The target is a glucan endo-1,3-beta-D-glucosidase-like protein from the pepper Capsicum annuum, or possibly one domain of it.

Target sequence: MEKLNVFSCSLVLLFFTSFCQGAKQGSWCVANWFVEDEQLWAYLVKKCKHKQVCKGNQPGMPCYDPNTNHSHASCILNNQYKKKRNREPCPEDIGMIVHMNPSYGDCFYR

Starting design, a 92-residue minibinder: MSKETKREIKVLLREIYEALERATEDDPEDEDERALFLAASDLASVVSSDGATSAALRRAVARLAEAADNFTKGNDNTEEIQDLVEEIQELV

The predicted pose of the binder on its target:
Amino acid sequence: MEKLNVFSCSLVLLFFTSFCQGAKQGSWCVANWFVEDEQLWAYLVKKCKHKQVCKGNQPGMPCYDPNTNHSHASCILNNQYKKKRNREPCPEDIGMIVHMNPSYGDCFYR
Amino acid sequence: MSKETKREIKVLLREIYEALERATEDDPEDEDERALFLAASDLASVVSSDGATSAALRRAVARLAEAADNFTKGNDNTEEIQDLVEEIQELV
């Protein structure tokens, strides 16, 4: 009876890995709360040389508001962190990992 | 807002962030914690902005205070966060 429970638990764990590890699956890279605006601006200037990277930060897009360097950098940081190819780690100098979903209104963080 | 006030708010936000990380480990799906996180993140965004008005700052702090009031479970993280939010309210 004990061995069947352990075996059943292993199958359940494989099936519920997403739920049991929700905090670990739910990690996002956002702009560091404690850095200066100038650092966030420098990041935006660098990344937005490639227009495709900053497409979501344009007026009228769901994540444009609030119109701050912090919000716009967060969007880009998380997109780079979540890419399927050429994924970037969350940079420790301007980013931070959070474990609560930072999505709001129509602005969805993947 | 003065640079000194911004620095003081950032110190308090760091303590709130650390408390939220601990709370998330205990209950990662708590919607009151998430609402508090979003309000704190919005305040961080406002504080970091050079163009933010005093009215925008006060609104962000008011939303943070409302989220803290809705966070009514009396554990150690809850009380710590509520105290930190009260300190922020006194600065604005």

The target's site combines a loop carrying Trp33 and Phe34, an acidic run from Glu36 to Glu38, a patch around Thr68 and His70, and a strand and loop from Met96 to Tyr104. The binder meets it mainly with helices 1 and 2.

All structures and binding effects described here are computed, not measured. Each variant is built on and compared with the best design so far, called the reference.

## Variant 1: Ala40Tyr

Ala40Tyr, in helix 2, ranks far lower than the starting design. The alanine rests against target Trp33, whereas the tyrosine variant has no reliable bound model. There is probably too little room here for an aromatic ring.

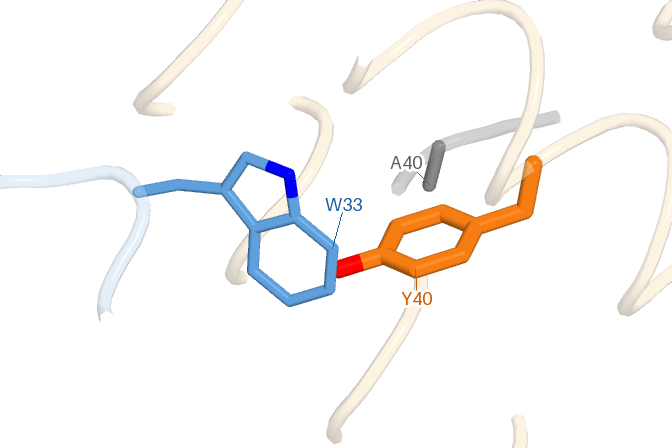
Ala40Tyr beside target Trp33, with the old side chain gray, the new one orange and the target blue. These views use one predicted model apiece and draw its polar contacts as dashes; the text follows the consensus of the predictions, so the two can differ.

## Variant 2: Leu13Trp

Leu13Trp, in helix 1, is strongly disfavored by the calculation. Leucine only grazes target Trp33 and Phe34, but light contact need not mean spare room. Tryptophan may crowd that loop or the binder's own helices, though the predicted complex is too uncertain to tell.

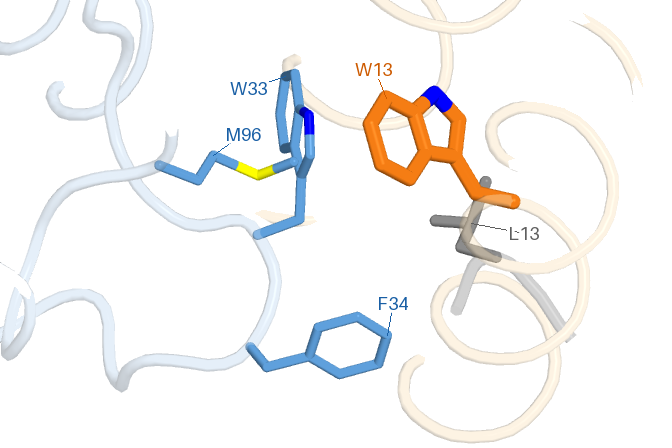
Leu13Trp with target Trp33, Phe34 and Met96.

## Variant 3: Ser48Asp

Ser48Asp, in helix 2, is expected to reduce affinity. Serine lightly brushes target Asp37, Leu40 and His70. The variant cannot be placed confidently, but repulsion is a plausible cause, since the binder's Asp50 already lies close to target Asp37 and Glu38.

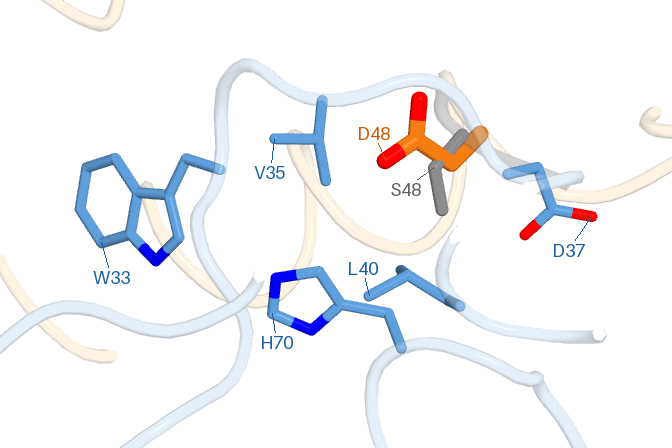
Ser48Asp near target Asp37, Leu40 and His70.

## Variant 4: Arg34Tyr

With Arg34Tyr in helix 2, the design ranks far lower. Arginine lies against target Asn101 and hydrogen-bonds to the backbone of Asn101 and Ser103. No dependable complex emerges with tyrosine, whose rigid ring and single hydroxyl probably cannot bridge those groups.

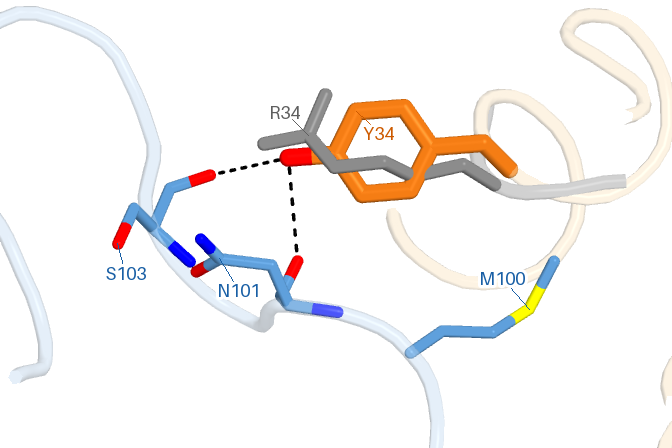
Arg34Tyr with target Met100, Asn101 and Ser103.

## Variant 5: Leu13Phe and Arg34Leu

The calculation strongly disfavors Leu13Phe combined with Arg34Leu. Phenylalanine adds bulk near target Trp33 and Phe34, while a leucine side chain cannot make arginine's hydrogen bonds. The binding geometry is unresolved, and either replacement could be responsible.

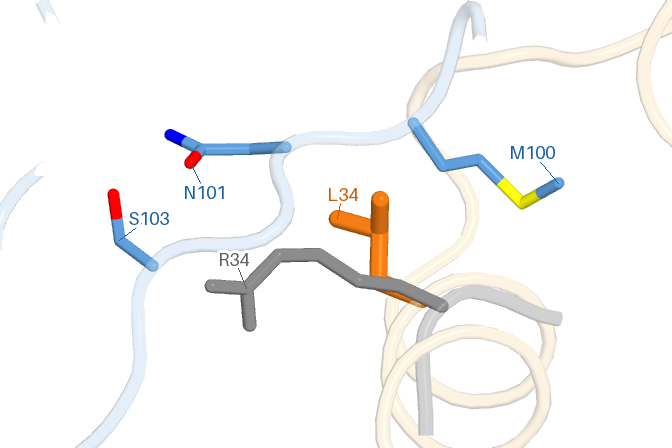
Arg34Leu, overlaid on the reference pose, with target Met100, Asn101 and Ser103.

## Variant 6: Arg34Asp and Phe37Leu

Arg34Asp and Phe37Leu, both in helix 2, are together expected to reduce affinity greatly. The binder's Phe37 spans target Trp33, Val98, Met100 and Pro102. Leucine would likely cover less of that hydrophobic surface, and aspartate cannot donate hydrogen bonds to backbone carbonyls. No trustworthy model is available to check either idea.

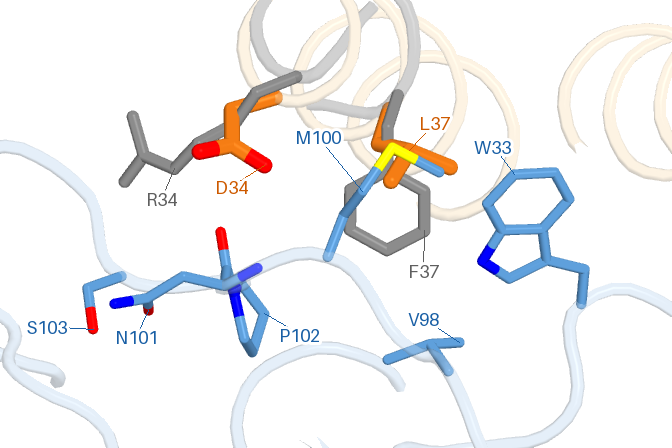
Arg34Asp and Phe37Leu, overlaid on the reference pose, with target Trp33, Val98 and Met100 to Ser103.

## Variant 7: Arg34Ser

Arg34Ser alone ranks far lower, so the starting design remains the reference. The variant's placement is uncertain, but serine is presumably too short to reach the backbone of target Asn101 and Ser103. Being polar is apparently not enough here.

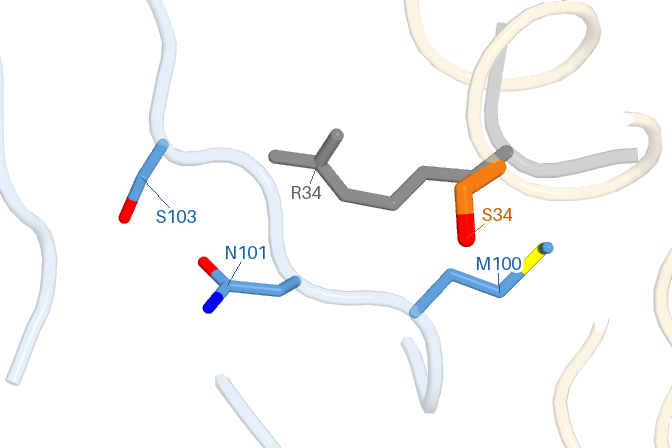
Arg34Ser with target Met100, Asn101 and Ser103.

## Variant 8: Ser48Thr

Ser48Thr is favored by the calculation and becomes the reference. Threonine adds a methyl group without adding charge, and it settles against target Asp37, which serine hardly reaches. The backbone of binder Asp50 gains a hydrogen bond to Asp37, while binder Lys10 loses its salt bridge to target Glu36. The closer fit seems to outweigh that loss.

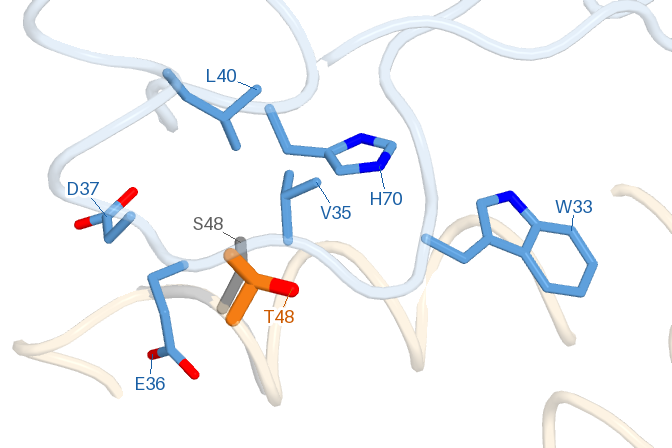
Ser48Thr with target Glu36, Asp37, Leu40 and His70.

## Variant 9: Arg14Gln

Arg14Gln, in helix 1, ranks lower than the new reference and is not kept. Both side chains lie against target Phe34. The hydrogen bond from binder Asp50 to target Asp37 disappears elsewhere, but the local contacts do not explain the result.

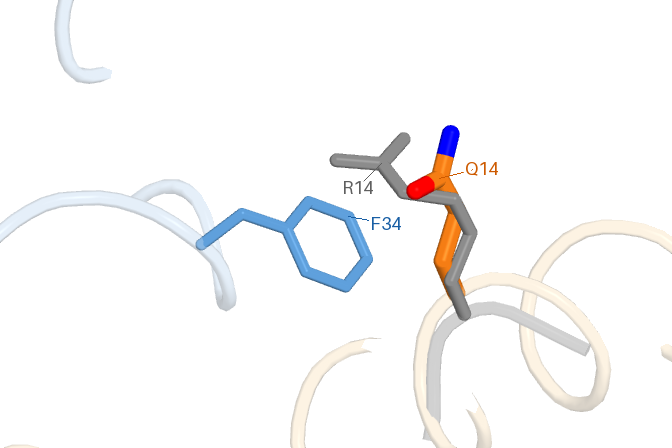
Arg14Gln beside target Phe34.

## Variant 10: Leu13Ile and Ala44Leu

Pairing Leu13Ile with Ala44Leu is expected to reduce affinity sharply. Ala44, in helix 2, sits against target Trp33, so leucine may crowd that ring. Isoleucine's different branching could also disturb helix 1 nearby. The model is unreliable, and the two effects cannot be separated.

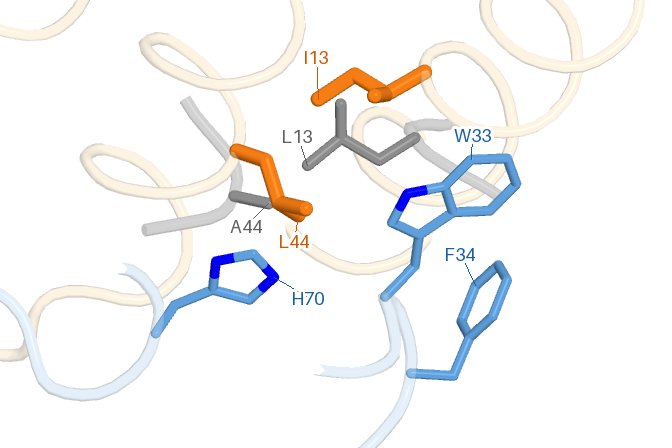
Leu13Ile and Ala44Leu with target Trp33, Phe34 and His70.

## Variant 11: Arg34Gln and Thr48Leu

The variant carrying Arg34Gln and Thr48Leu ranks far lower. Glutamine keeps the hydrogen bond to the backbone of target Asn101 but loses the one to Ser103. Leucine contacts target His70 instead of Asp37. Binder Lys10 and Asp50 also lose hydrogen bonds to target Val35 and Asp37, respectively. Asp50 is no longer near the like charge of Asp37, but that apparently fails to compensate.

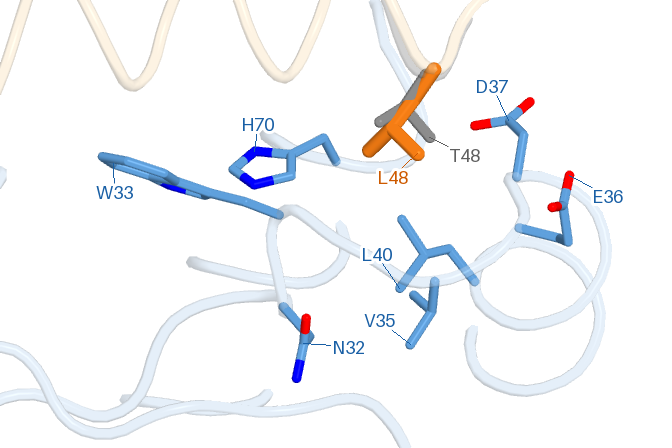
Thr48Leu with target Val35, Asp37, Leu40 and His70.

## Variant 12: Tyr17His and Glu33Gln

Tyr17His in helix 1, with Glu33Gln in helix 2, ranks about level, and the reference stands. Histidine retains contact with target Trp33 and Met96 but lacks tyrosine's hydrogen bond to the Ile97 backbone. Glutamine, like glutamate, touches target Met100. Binder Pro28 and Glu29 gain hydrogen bonds to target Asn101, while binder Asp50 loses its bond to Asp37. Gains and losses may cancel.

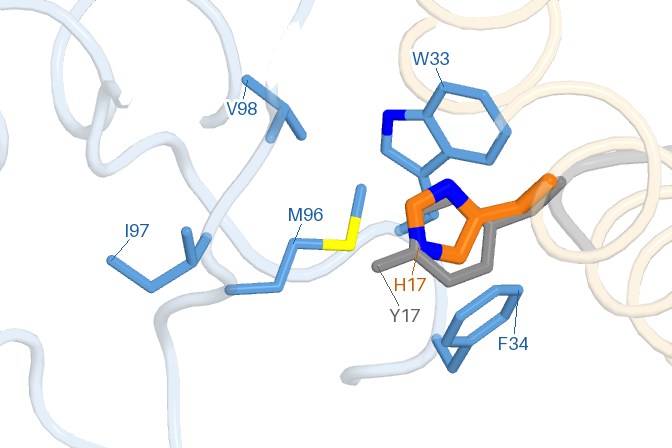
Tyr17His with target Trp33, Met96, Ile97 and Val98.

## Variant 13: Tyr17Arg and Phe37Leu

Tyr17Arg together with Phe37Leu is heavily disfavored by the calculation. Both replacements remove aromatic rings that contact target Trp33 and the strand beginning around Met96. No convincing bound arrangement results, perhaps because a charged chain and a smaller aliphatic one cover this hydrophobic surface poorly.

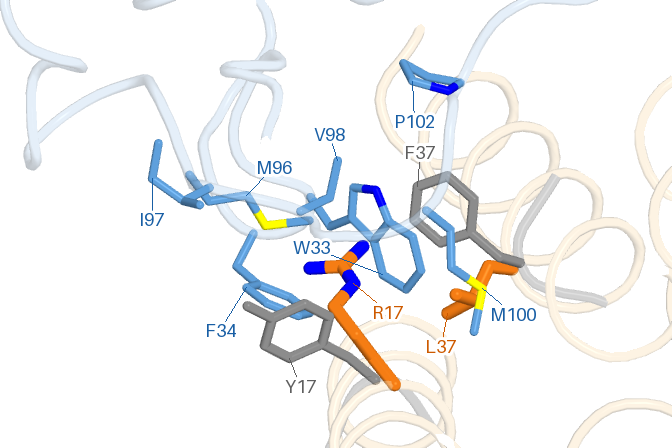
Tyr17Arg and Phe37Leu, overlaid on the reference pose, with target Trp33, Met96, Val98 and Met100.

## Variant 14: Glu33Gly and Ser41Met

Glu33Gly and Ser41Met, in helix 2, are expected to enhance affinity, and both are carried forward. Serine contacts only target Trp33, whereas methionine also reaches Val30 and Pro102. Glycine gives up most contact with target Met100. Binder Leu13 now engages Trp33, and binder Tyr17 shifts from target Met96 and Ile97 to Val98 and the His99 backbone. Added hydrophobic burial is a plausible explanation, although neither replacement is tested alone.

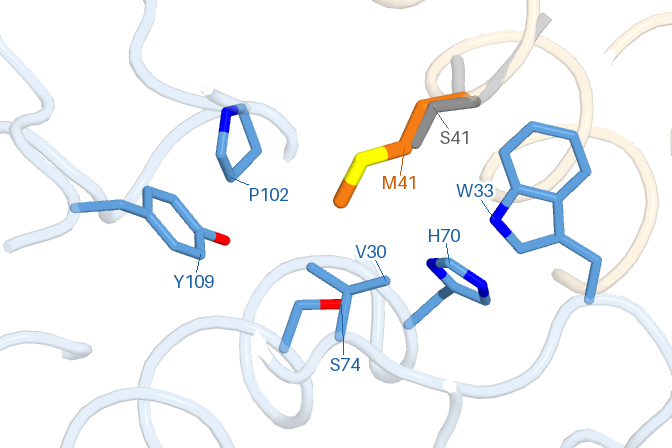
Ser41Met with target Val30, Trp33, His70 and Pro102.

## Variant 15: Lys10Trp and Tyr17Ile

With Lys10Trp and Tyr17Ile in helix 1, the design ranks lower and is set aside. Tryptophan covers target Trp33 to Val35, trading lysine's hydrogen bond to the Val35 backbone for one to that of Trp33. Isoleucine still touches Trp33 but loses tyrosine's contact with target Val98 and its bond to His99. Those losses may outweigh the gains, which include a salt bridge between binder Lys6 and target Glu36.

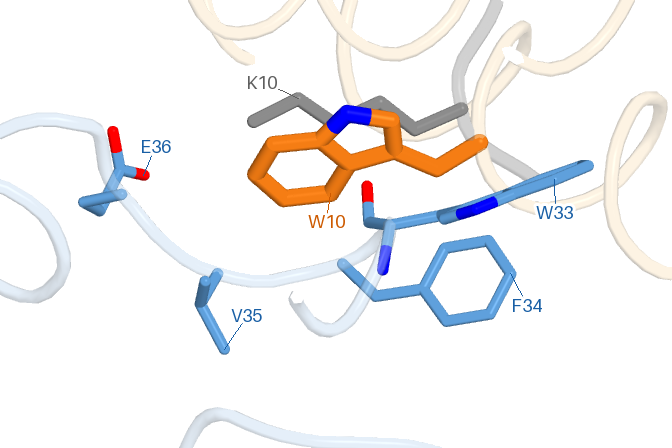
Lys10Trp with target Trp33, Phe34, Val35 and Glu36.

## Variant 16: Arg14Gln

Arg14Gln, now made alongside Gly33 and Met41, ranks far higher and becomes the reference. Glutamine contacts both target Trp33 and Phe34, where arginine meets only Phe34. Binder Lys10 also gains contact with Trp33, and binder Tyr17 picks up target Met100 as Arg34 loses it. The same replacement is disfavored in variant 9, which suggests that the intervening helix 2 replacements alter how helix 1 sits against the target.

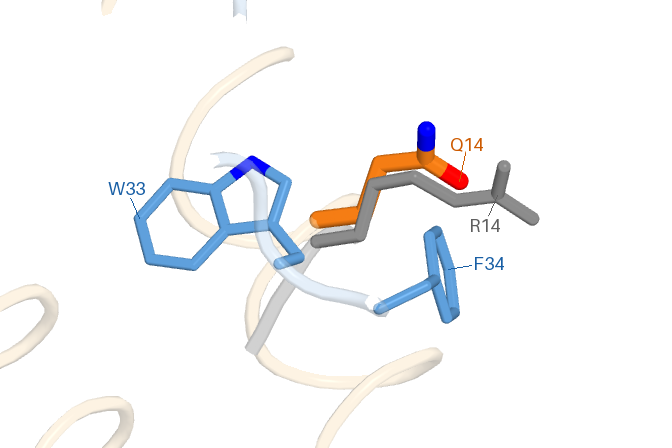
Arg14Gln with target Trp33 and Phe34.

## The final design

Variant 16 is the best overall and ranks far higher than the start. It carries Arg14Gln, Glu33Gly, Ser41Met and Ser48Thr, and its interface is predicted with confidence.

Final sequence: MSKETKREIKVLLQEIYEALERATEDDPEDEDGRALFLAAMDLASVVTSDGATSAALRRAVARLAEAADNFTKGNDNTEEIQDLVEEIQELV

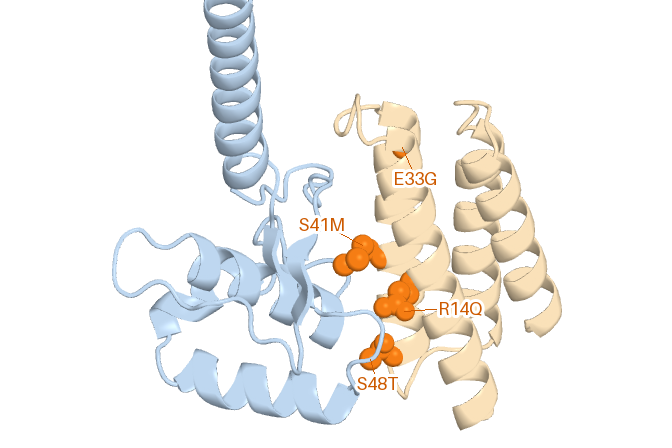
The final complex, with the target pale blue, the binder pale orange and side chains that differ from the start as orange spheres.

## What this target wants

The predictions favor a binder that closely surrounds target Trp33. Lys10, Leu13, Gln14 and Tyr17 approach it from helix 1, while helix 2 supplies small alanines at 40 and 44 and a flexible, hydrophobic Met41. Glutamine at 14 is favored only with Gly33 and Met41 present.

Along target Val98 to Ser103, the preferred designs keep aromatic rings at binder positions 17 and 37, although neither is changed in isolation. They also keep Arg34, a long hydrogen-bond donor that bridges the backbone of target Asn101 and Ser103. Beside target Asp37, a compact, neutral threonine suits binder position 48.

The calculations argue against replacing the binder's Arg34, putting a large ring at 13 or 40, or adding negative charge at 48. Less directly, the paired replacements caution against bulk at 44 and against removing the rings at 17 and 37.